# Trial by Trial: Binder Mutations Against a DUF2383 Domain

The target is a DUF2383 domain-containing protein from Planctomycetales.

Target sequence: MSYEQVGTVLKEVCRFHQHESELFDRLAKRVTQPRARMLLESMSDHERQLAAALTEYLSGAPQSVLNTWLGRRLDLPSALAISDPQLDADASVDELLQVGLDLDERLLEVLQECAECCGPESVQQLFRTFVDQQQQEERLLARQAMRSLDL

Starting binder, a 67-residue minibinder: MSEEEVKKAAKKLLKPFKKATSELLKSADETDGDDEDGKLFKKYAFRKLSITSLLIAFIASISNSSS

This is the structural model for those sequences.
Amino acid sequence: MSYEQVGTVLKEVCRFHQHESELFDRLAKRVTQPRARMLLESMSDHERQLAAALTEYLSGAPQSVLNTWLGRRLDLPSALAISDPQLDADASVDELLQVGLDLDERLLEVLQECAECCGPESVQQLFRTFVDQQQQEERLLARQAMRSLDL
Amino acid sequence: MSEEEVKKAAKKLLKPFKKATSELLKSADETDGDDEDGKLFKKYAFRKLSITSLLIAFIASISNSSS
């Protein structure tokens, strides 16, 4: 059987964001506080936009990129499974936001494992280079949108 | 694969990701919230910016290292 491919990893990341959006939609229907509902709807919309961006990228990406083989097989559906957080209808904003943050940390852990399958030093070098460029652009965005960097 | 090719491959994903995250940050900034909940949501939005940037960097790395 085939090894894990770049396209498969990206499809599973897209599915993860879709599942996050669906979870936040479900939580929004359960919470009683209008402000909590509004925040969850914003969180859901954001995840939906990320999933849509990945879907569009996958449809346009060259097959040579998507068909590239990674060195280690991963059980991504199991590793990225999202379980019900078992929150009350009156869960605090802090609890709701922590659900989203925990899920994102899980995704990053899984992606770090995928990066190790691609050859550690060359992948780490390219990763660092791209992160530095992203940080420059984030500073520009944060200056426009965020009031403080002491978070 | 060159550093320039990595940048081009990532750009197709980078732009819509940054747009989506920028919209979340704008929503957080427009929240009527110097209260605790508003502060928490702003912290969430800023962390999402960092996380989505790392996700983009990861995707660029695996696309480039696959050559």
């Amino acid at each position: 059987m085939s090894y894990e491919q770049v396209g498969t990893v990206l499809k599973e990341v897209c599915r993860f964001h879709q599942h996050e959006s669906e979870l936040f939609d479900r939580l929004a229907k359960r919470v009683t506080q209008p402000r909590a509902r509004m925040l969850l709807e914003s969180m859901s919309d954001h995840e939906r936009q990320l999933a849509a961006a990945l879907t569009e990228y996958l449809s346009g990406a060259p097959q040579s990129v998507l068909n590239t083989w990674l060195g280690r097989r991963l059980d991504l559906p199991s590793a990225l499974a999202i379980s019900d957080p078992q929150l009350d209808a009156d869960a605090s904003v802090d609890e709701l936001l922590q659900v989203g943050l925990d899920l994102d940390e899980r995704l990053l852990e899984v992606l770090q494992e995928c990066a190790e399958c691609c050859g550690p030093e060359s992948v780490q070098q390219l990763f660092r280079t791209f992160v530095d460029q992203q940080q420059q652009e984030e500073r520009l965005l944060a200056r426009q949108a965020m009031r403080s960097l002491d978070l | 694969m060159s550093e320039e090719e990595v940048k081009k491959a990532a750009k197709k994903l980078l732009k819509p990701f940054k747009k989506a995250t920028s919209e979340l940050l704008k929503s957080a900034d427009e929240t009527d919230g110097d209260d605790e909940d508003g502060k928490l949501f702003k912290k969430y939005a800023f962390r999402k910016l960092s996380i989505t940037s790392l996700l983009i960097a990861f995707i660029a790395s695996i696309s480039n290292s696959s050559s």

The structures, contacts and effects on binding described here are all computed by a structure prediction model; none has been measured.

## Trial 1: L24T and F58L

The starting design is the first incumbent. Its Leu24, on helix 1, packs against the target's Ser42 and His46. Its Phe58, on helix 2, fills a greasy patch formed by the target's Val9, Leu111, Cys114 and Ala115. L24T puts a small polar side chain at the first site, and F58L swaps an aromatic ring for a smaller aliphatic chain at the second.

Due to L24T and F58L, the interaction is predicted to be undermined, and the incumbent stays as it was. The model no longer places the binder confidently, so there are no new contacts to read. A likely reason is lost hydrophobic surface, since both replacements offer less of it, but the pair cannot be separated.

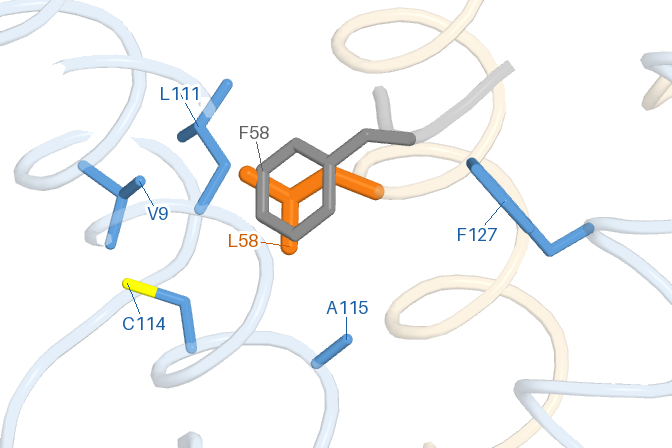
F58L, with the old side chain in gray, the new one in orange and target residues including Val9, Leu111, Cys114 and Ala115 in blue, the variant being laid onto the earlier design's pose. Here and below, any dashes link polar atoms that lie close in one sampled model; the text counts only contacts that most of the models share.

## Trial 2: T31F and L54M

Thr31, near the end of the binder's helix 1, only brushes the target's Arg35. Leu54, on helix 2, packs on the target's Leu108 and Val131. T31F brings in a large aromatic ring, while L54M exchanges one hydrophobic side chain for a longer, more flexible one.

Under the T31F and L54M variant, interaction with the target is predicted to be favoured, and both mutations enter the incumbent. Phe31 now packs on the target's Arg35, Leu39 and Val93, and its backbone hydrogen-bonds to Arg35. Met54 keeps Leu108 and Val131 and adds Gln112 and Phe127. The gain plausibly comes from more buried hydrophobic surface, though the trial does not show which mutation matters more.

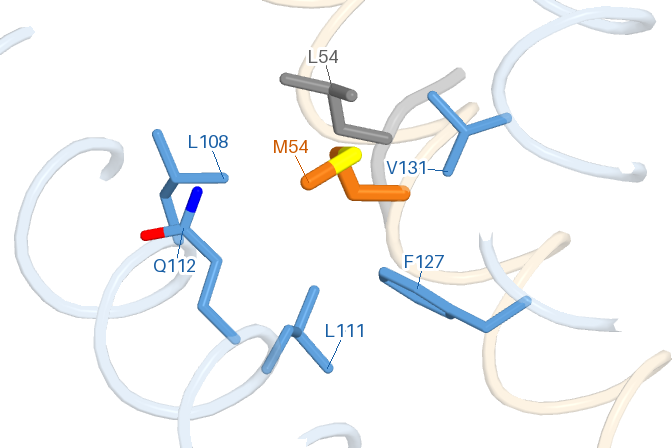
L54M beside the target's Leu108, Leu111, Gln112, Phe127 and Val131.

## Trial 3: L24K and F41Y

Leu24 still packs on the target's His46. Phe41, on helix 2, sits against the target's Leu39, Ser42 and Leu97. L24K introduces a long, positively charged side chain, and F41Y adds a hydroxyl group to the ring.

L24K and F41Y together probably impair binding badly, by the model's estimate, so the incumbent is kept. Again the binder has no reliable predicted placement, and its new contacts cannot be described. Both mutations add polarity where the old side chains were purely hydrophobic, which may be the cause; the trial does not divide the blame.

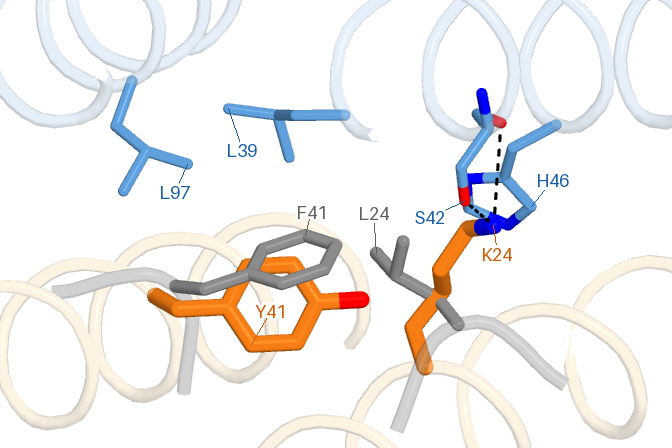
F41Y and L24K, with the target's Leu39, Ser42, His46 and Leu97.

## Trial 4: A28V and L55G

Ala28, on helix 1, has no lasting contact with the target. Leu55, on helix 2, packs on the target's Val13, Leu54 and Leu111. A28V slightly enlarges the first side chain; L55G removes the second altogether.

Due to A28V and L55G, the interaction is predicted to be severely undermined, and neither mutation is adopted. Val28 touches the target no more than Ala28 did, and Gly55 makes no steady contact at all. The binder also shifts in its predicted pose. Losing the leucine's hydrophobic contacts is the likelier explanation, although A28V is not tested alone.

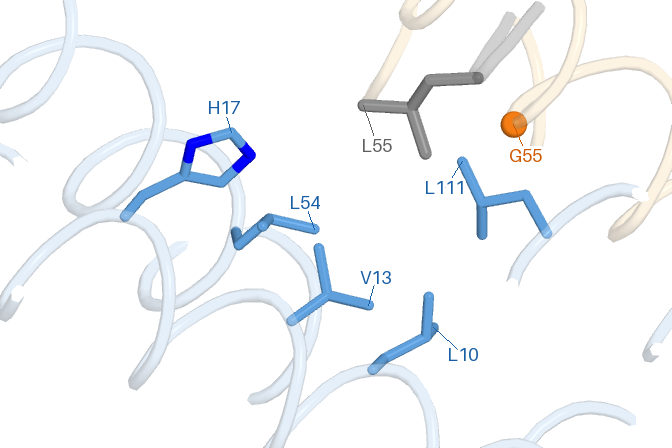
L55G, with the target's Leu10, Val13, His17, Leu54 and Leu111.

## Trial 5: L40K and M54L

Leu40, on helix 2, packs on the target's Asp94, an acidic neighbour for a greasy side chain. Met54 packs on the target's Leu108, Gln112, Phe127 and Val131. L40K supplies a positive charge, and M54L restores the leucine of the starting design.

Under the L40K and M54L variant, interaction with the target is predicted to be favoured, and the incumbent now carries Lys40 and Leu54. Lys40 forms a salt bridge with Asp94, hydrogen-bonds to Gln98 and packs on Leu97. Leu54 settles against the target's Leu126, Phe127 and Phe130 as the pose shifts. The opposite charges at Lys40 and Asp94 offer a simple reason, but the share due to M54L is unknown.

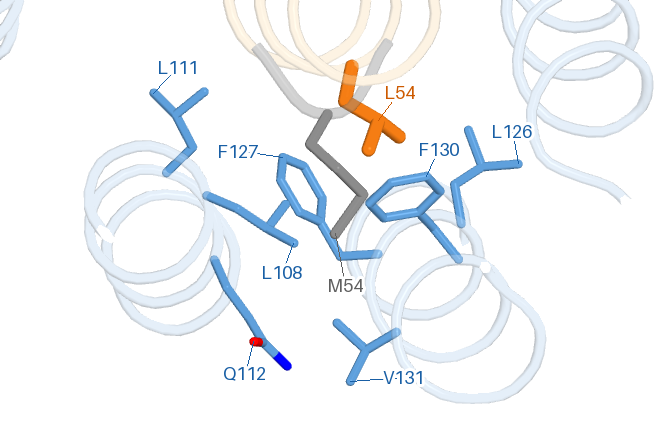
M54L, with target residues including Leu108, Leu126, Phe127 and Phe130.

## Trial 6: R47Y and L54W

Arg47, on helix 2, packs on the target's Leu101, pairs its charge with Glu105 and hydrogen-bonds to Gln134. Leu54 rests among the target's Leu126, Phe127 and Phe130. R47Y trades the charge for an aromatic ring, and L54W installs a much larger one.

R47Y and L54W probably impair binding, according to the prediction, and the incumbent does not change. Tyr47 packs on Leu101 and Asp104 but loses the salt bridge, as it must without a positive charge. Trp54 reaches Leu108, Leu111, Gln112 and Phe127, and the pose moves. The missing charge pair may contribute, as may the tryptophan's bulk.

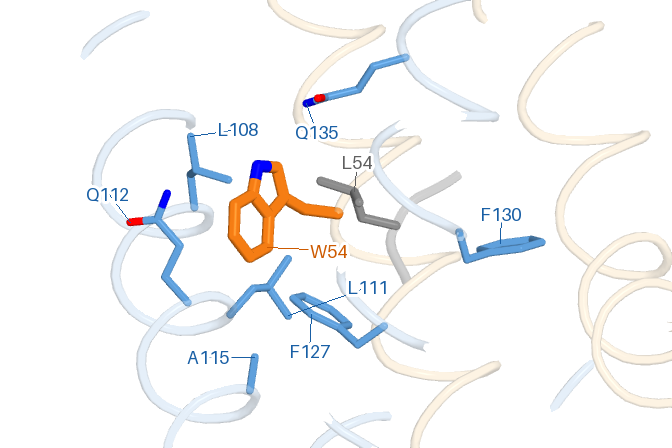
L54W, with target residues including Leu108, Leu111, Gln112 and Phe127.

## Trial 7: Y44L and F58V

Tyr44, on helix 2, packs on the target's Met43, Leu97, Gly100 and Leu101, and hydrogen-bonds to Glu47. Phe58 lies against the target's Cys114, Ala115 and Cys118. Y44L removes both ring and hydroxyl, and F58V shrinks the second aromatic to a short branched chain.

Due to Y44L and F58V, the interaction is predicted to be greatly undermined, leaving the incumbent in place. Leu44 keeps Met43, Gly100 and Leu101 but loses Leu97 and the hydrogen bond. Val58 touches Phe127 instead of its former partners, and the pose shifts. Loss of aromatic surface at both sites is a reasonable inference, with neither mutation isolated.

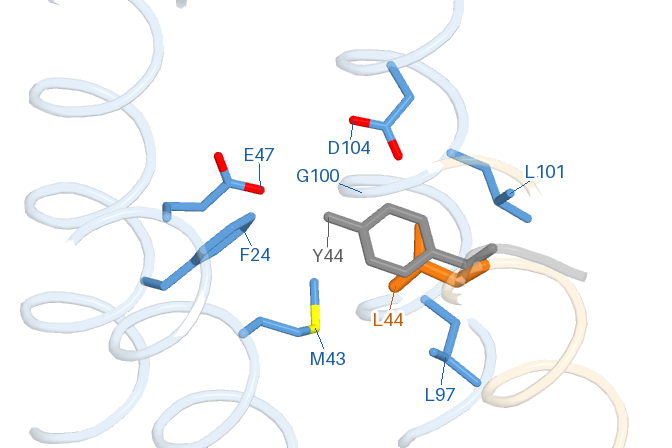
Y44L, with target residues including Met43, Glu47, Leu97 and Leu101.

## Trial 8: K48S and S61G

Lys48, on helix 2, forms salt bridges with the target's Glu47 and Asp104. Ser61, further along that helix, packs on the target's Pro120. K48S replaces a long charged side chain with a short polar one, and S61G removes a small side chain.

Under the K48S and S61G variant, interaction with the target is predicted to be favoured, so Ser48 and Gly61 join the incumbent. Ser48 packs on and hydrogen-bonds to His46, while Gly61 merely grazes Pro120 and Val123. These contacts do not clearly explain the gain, because two salt bridges disappear. A predicted salt bridge, then, is not proof of a better interface.

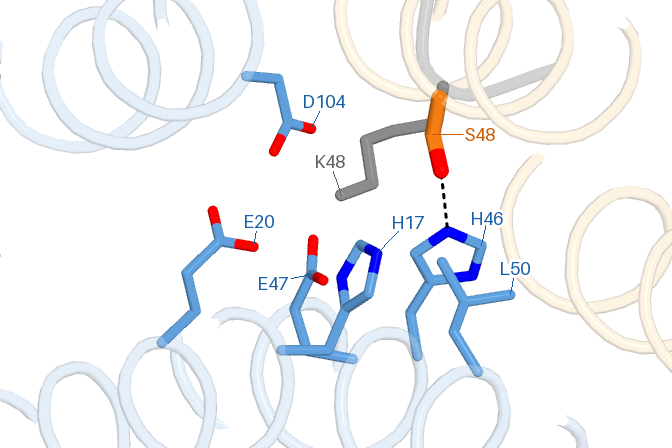
K48S, with target residues including His46, Glu47 and Asp104.

## Trial 9: E23N and L24Q

Glu23, on helix 1, hydrogen-bonds to the target's Gln49 but lies near the like-charged Asp45. Next to it, Leu24 packs on the target's Ser42 and His46. E23N removes the negative charge, and L24Q makes the neighbouring side chain polar.

E23N and L24Q probably impair binding heavily in the model's view, and the incumbent stands. Asn23 barely meets Gln49 and loses its hydrogen bond. Gln24 gains a hydrogen bond to Ser42 and still packs on His46. That gain evidently does not offset the rest; less hydrophobic contact at position 24 may be part of the cost.

## Trial 10: F31Y and Y44M

Phe31 packs on the target's Arg35, Met38, Leu39 and Val93, with a backbone hydrogen bond to Arg35. Tyr44 packs on Met43, His46, Leu97, Gly100 and Leu101, and hydrogen-bonds to Glu47. F31Y adds a hydroxyl to one ring; Y44M replaces the other with a flexible hydrophobic chain.

Due to F31Y and Y44M, the interaction is predicted to be strongly undermined, and the incumbent is retained. Tyr31 keeps only Arg35 and Val93, without the backbone hydrogen bond. Met44 retains most of the packing but loses His46 and the bond to Glu47, which methionine's side chain is poorly suited to replace. Either change could matter.

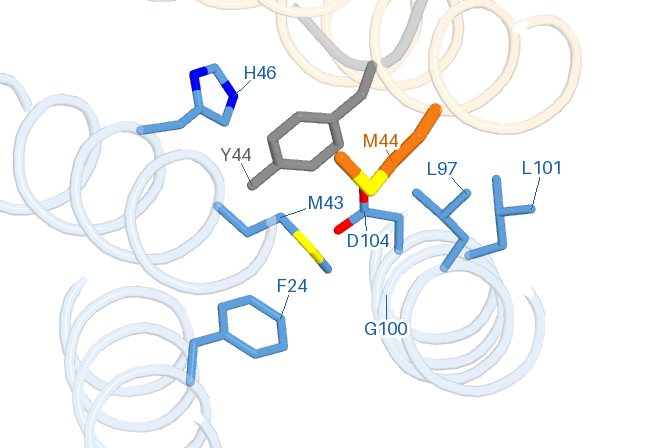
Y44M, with target residues including Met43, His46, Leu97 and Leu101.

## Trial 11: F17Y and G61A

Phe17, on helix 1, packs on the target's Leu50, Ala53 and Leu54. Gly61 skims Pro120 and Val123. F17Y adds a hydroxyl to the ring, and G61A adds a single methyl group.

Under the F17Y and G61A variant, interaction with the target is predicted to be strongly disfavoured, so the incumbent remains. Tyr17 keeps Leu50 and Ala53 but loses Leu54; Ala61 only grazes Val123 and Leu126. The pose shifts as well. A polar hydroxyl in hydrophobic surroundings may be unwelcome, but G61A could also contribute.

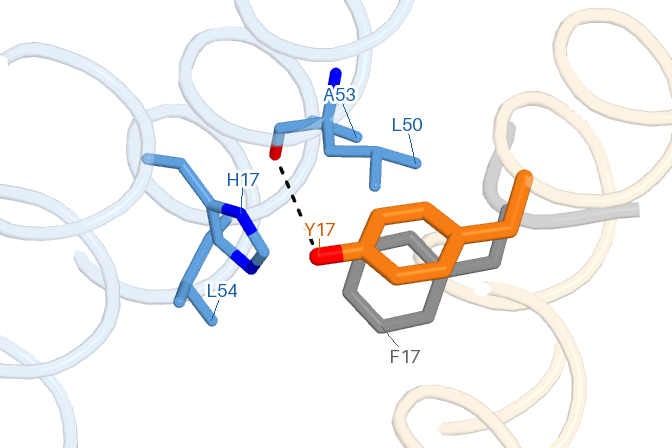
F17Y, with the target's His17, Leu50, Ala53 and Leu54.

## Trial 12: F46L and S66N

Phe46, on helix 2, packs on the target's Arg139. Ser66, near the binder's end, hydrogen-bonds to the target's Thr68. F46L substitutes a smaller aliphatic side chain, and S66N a larger polar one.

F46L and S66N probably impair binding, on the model's reckoning, and are not carried forward. Leu46 only grazes Leu141, while Asn66 stays near Thr68 and Trp69 without the hydrogen bond. Reduced contact at both sites fits the result, but does not say which loss counts more.

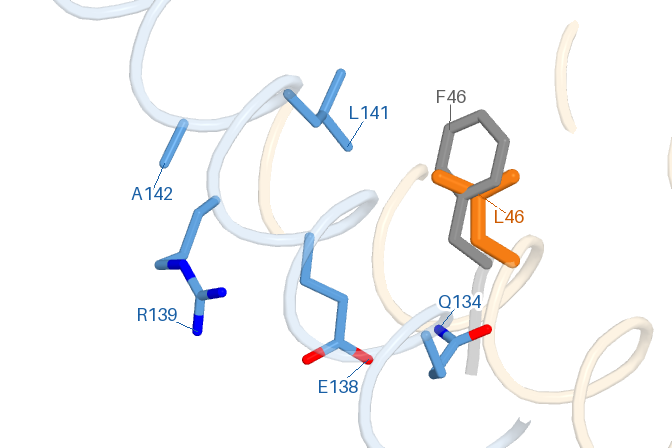
F46L, with target residues including Arg139, Leu141 and Ala142.

## Trial 13: L13A and Y44H

Leu13, on helix 1, packs on the target's Ala53, Leu54 and Tyr57. Tyr44 holds its packing around Met43 and Leu97 and its hydrogen bond to Glu47. L13A cuts a hydrophobic side chain down to a methyl group, and Y44H replaces the phenol with a smaller, more polar ring.

Due to L13A and Y44H, the interaction is predicted to be gravely undermined, and the incumbent persists. Ala13 scarcely meets Tyr57. His44 keeps much of the packing and hydrogen-bonds to Asp104 instead of Glu47. The lost hydrophobic surface at position 13 is one plausible cause, with Y44H another.

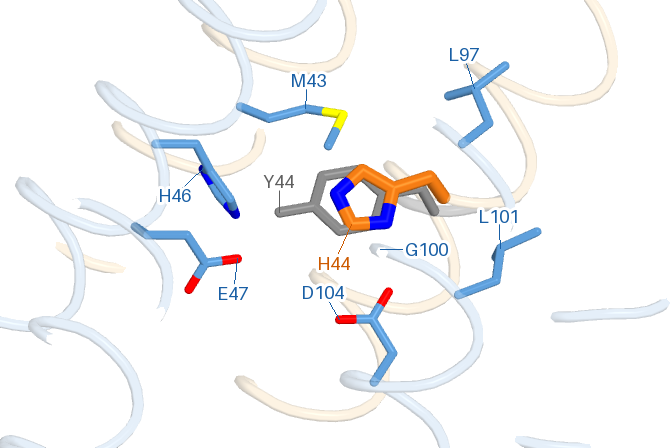
Y44H, with target residues including Met43, Glu47, Leu97 and Asp104.

## Trial 14: F46E and A57K

Phe46 packs on the target's Arg139, and Ala57, also on helix 2, packs on the target's Leu149. F46E offers a negative charge near that arginine, and A57K sets a long positive side chain near the leucine.

Under the F46E and A57K variant, interaction with the target is predicted to be disfavoured, and the incumbent holds. Neither Glu46 nor Lys57 makes a steady contact, so the opposite charge at Arg139 is not exploited. Replacing two hydrophobic side chains with charged ones probably costs packing, though the two effects remain entangled.

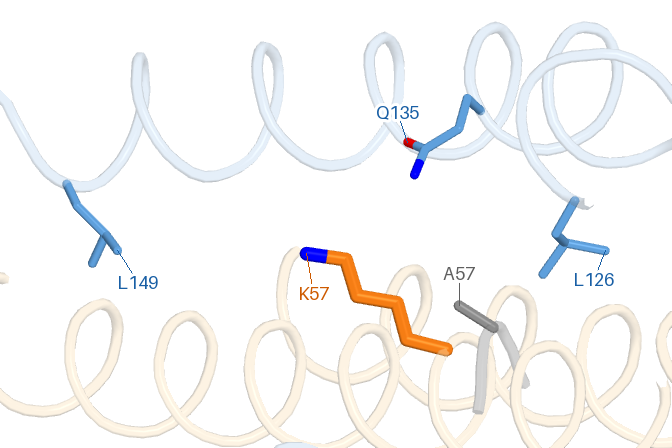
A57K, with the target's Leu126, Gln135 and Leu149.

## Trial 15: Y44H and R47Y

Tyr44 has its established contacts, including the hydrogen bond to Glu47. Arg47 now packs on the target's Leu101 and Asp104, forms a salt bridge with Glu138 and hydrogen-bonds to the backbone of Leu101. Y44H and R47Y alter these two nearby helix 2 positions together.

Y44H and R47Y probably impair binding greatly, as modelled, and the incumbent is unchanged. His44 hydrogen-bonds to Asp104 but loses Leu97 and His46. Tyr47 packs on four target residues and hydrogen-bonds to Glu105, yet cannot replace the charge pair with Glu138. That lost charge may matter, alongside the change at 44.

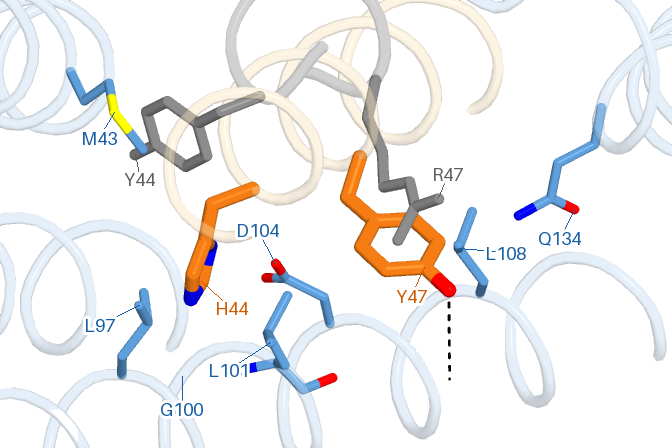
Y44H and R47Y, with target residues including Met43, Leu97, Leu101 and Asp104.

## Trial 16: F31W and G61F

Phe31 packs on the target's Arg35, Met38, Leu39 and Val93, and its backbone hydrogen-bonds to Arg35. Gly61 lies close to Pro120 and Val123. F31W enlarges an existing aromatic, and G61F places a bulky ring where there was no side chain.

Due to F31W and G61F, the interaction is predicted to be severely undermined, and the incumbent survives. Trp31 retains Arg35, Leu39 and Val93 but loses Met38 and the backbone hydrogen bond. Phe61 packs on Val123. Extra bulk may fit poorly at either site, and the new contact at 61 does not rescue the design.

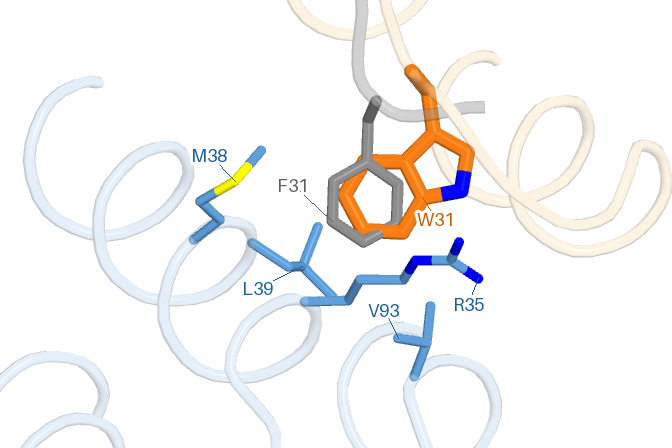
F31W, with the target's Arg35, Met38, Leu39 and Val93.

## Trial 17: Y44M and L54V

Tyr44 packs on Met43, His46, Leu97, Gly100 and Leu101 and hydrogen-bonds to Glu47. Leu54 packs on the target's Phe127 and Phe130. Y44M brings methionine to position 44 with a different partner, L54V, which shortens a hydrophobic side chain.

Under the Y44M and L54V variant, interaction with the target is predicted to be strongly disfavoured, and the incumbent stays. Met44 again loses His46 and the hydrogen bond. Val54 turns to Leu108, Leu111 and Val131 as the pose shifts. The missing polar contact at 44 is a recurring possible cause, but L54V is not excluded.

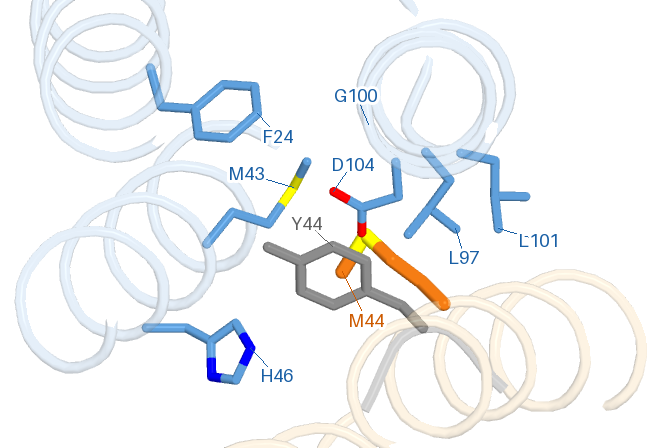
Y44M, paired here with L54V, with target residues including Met43, His46, Leu97 and Gly100.

## Trial 18: L14I and F46L

Leu14, on helix 1, packs on the target's Met146 and Leu151, while Phe46 packs on Arg139. L14I changes only the branching of a hydrophobic side chain, and F46L again removes the ring.

L14I and F46L probably impair binding, the model suggests, and the incumbent is kept. Ile14 loses both partners and just grazes Gln134. Leu46 packs on Leu141 and Ala142 instead of Arg139, and the pose shifts. The smaller side chain at 46 may be less suitable, but the lost contacts at 14 are an equally open explanation.

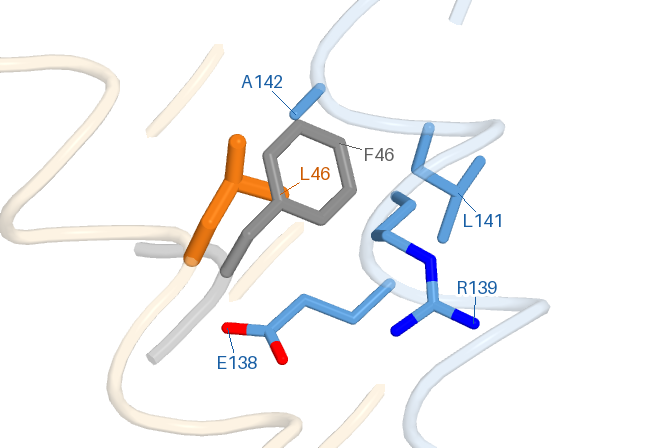
F46L, paired here with L14I, with the target's Glu138, Arg139, Leu141 and Ala142.

## Trial 19: P16R and I51R

Pro16, on helix 1, packs on the target's Ala53. Ile51, on helix 2, packs on Asp104, Leu107 and Leu108. P16R and I51R each introduce a long, positively charged side chain.

Due to P16R and I51R, the interaction is predicted to be essentially undisturbed, and the incumbent is not replaced. Arg16 keeps Ala53 and adds a salt bridge with Glu56; Arg51 adds one with Asp104 but loses Leu108. Gains in charge pairing may be balanced by losses elsewhere, including contacts made by Lys11 and Leu14.

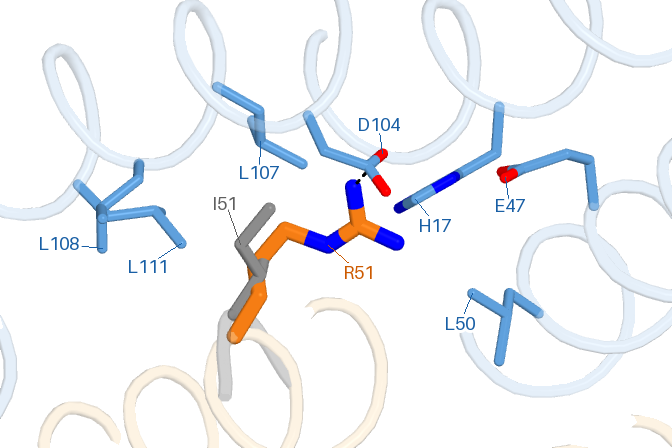
I51R, with target residues including Asp104, Leu107 and Leu108.

## The final design

The overall best is the incumbent formed in trial 8. It differs from the start by T31F, L40K, K48S and S61G, with Leu54 back in its original form, and is predicted to bind far better than the starting design.

Final sequence: MSEEEVKKAAKKLLKPFKKATSELLKSADEFDGDDEDGKKFKKYAFRSLSITSLLIAFIAGISNSSS

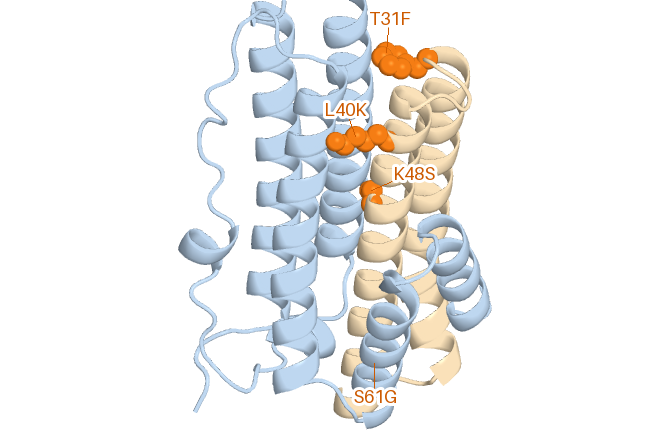
The whole final complex, with the target in pale blue, the binder in pale orange and the side chains that differ from the start as orange spheres.

## What this target wants from a binder

The predictions favour two helices with well-kept hydrophobic faces. On helix 1, leucines at 13 and 24 and phenylalanine at 17 suit the surface around the target's His46, Ala53 and Leu54. Threonine, lysine and glutamine at 24 all accompany poorer predictions. At 31, phenylalanine is favoured over the original threonine, and neither tyrosine nor tryptophan improves on it.

On helix 2, Tyr44 has the most consistent support: leucine, methionine and histidine all fare far worse, across five trials with different partners. A side chain that combines an aromatic ring with a hydrogen bond to Glu47 seems to suit this site. Leucine at 55 and phenylalanine at 46 and 58 also look worth keeping. Position 54 accepts leucine or methionine in improving designs, whereas tryptophan and valine appear in poorer ones.

Charge helps selectively. Lysine at 40 suits Asp94, and arginine at 47 looks preferable to tyrosine, yet serine at 48 appears in a better design despite losing two salt bridges. Arginines at 16 and 51 add charge pairs without predicted benefit. Glycine at 61 is favoured over alanine and phenylalanine in the combinations tried.

What to avoid, then, is polarity in the greasy contacts, trimming of large hydrophobic side chains, and extra bulk where the fit is already good. Because every trial changes two residues, these are preferences to test one at a time, not settled rules.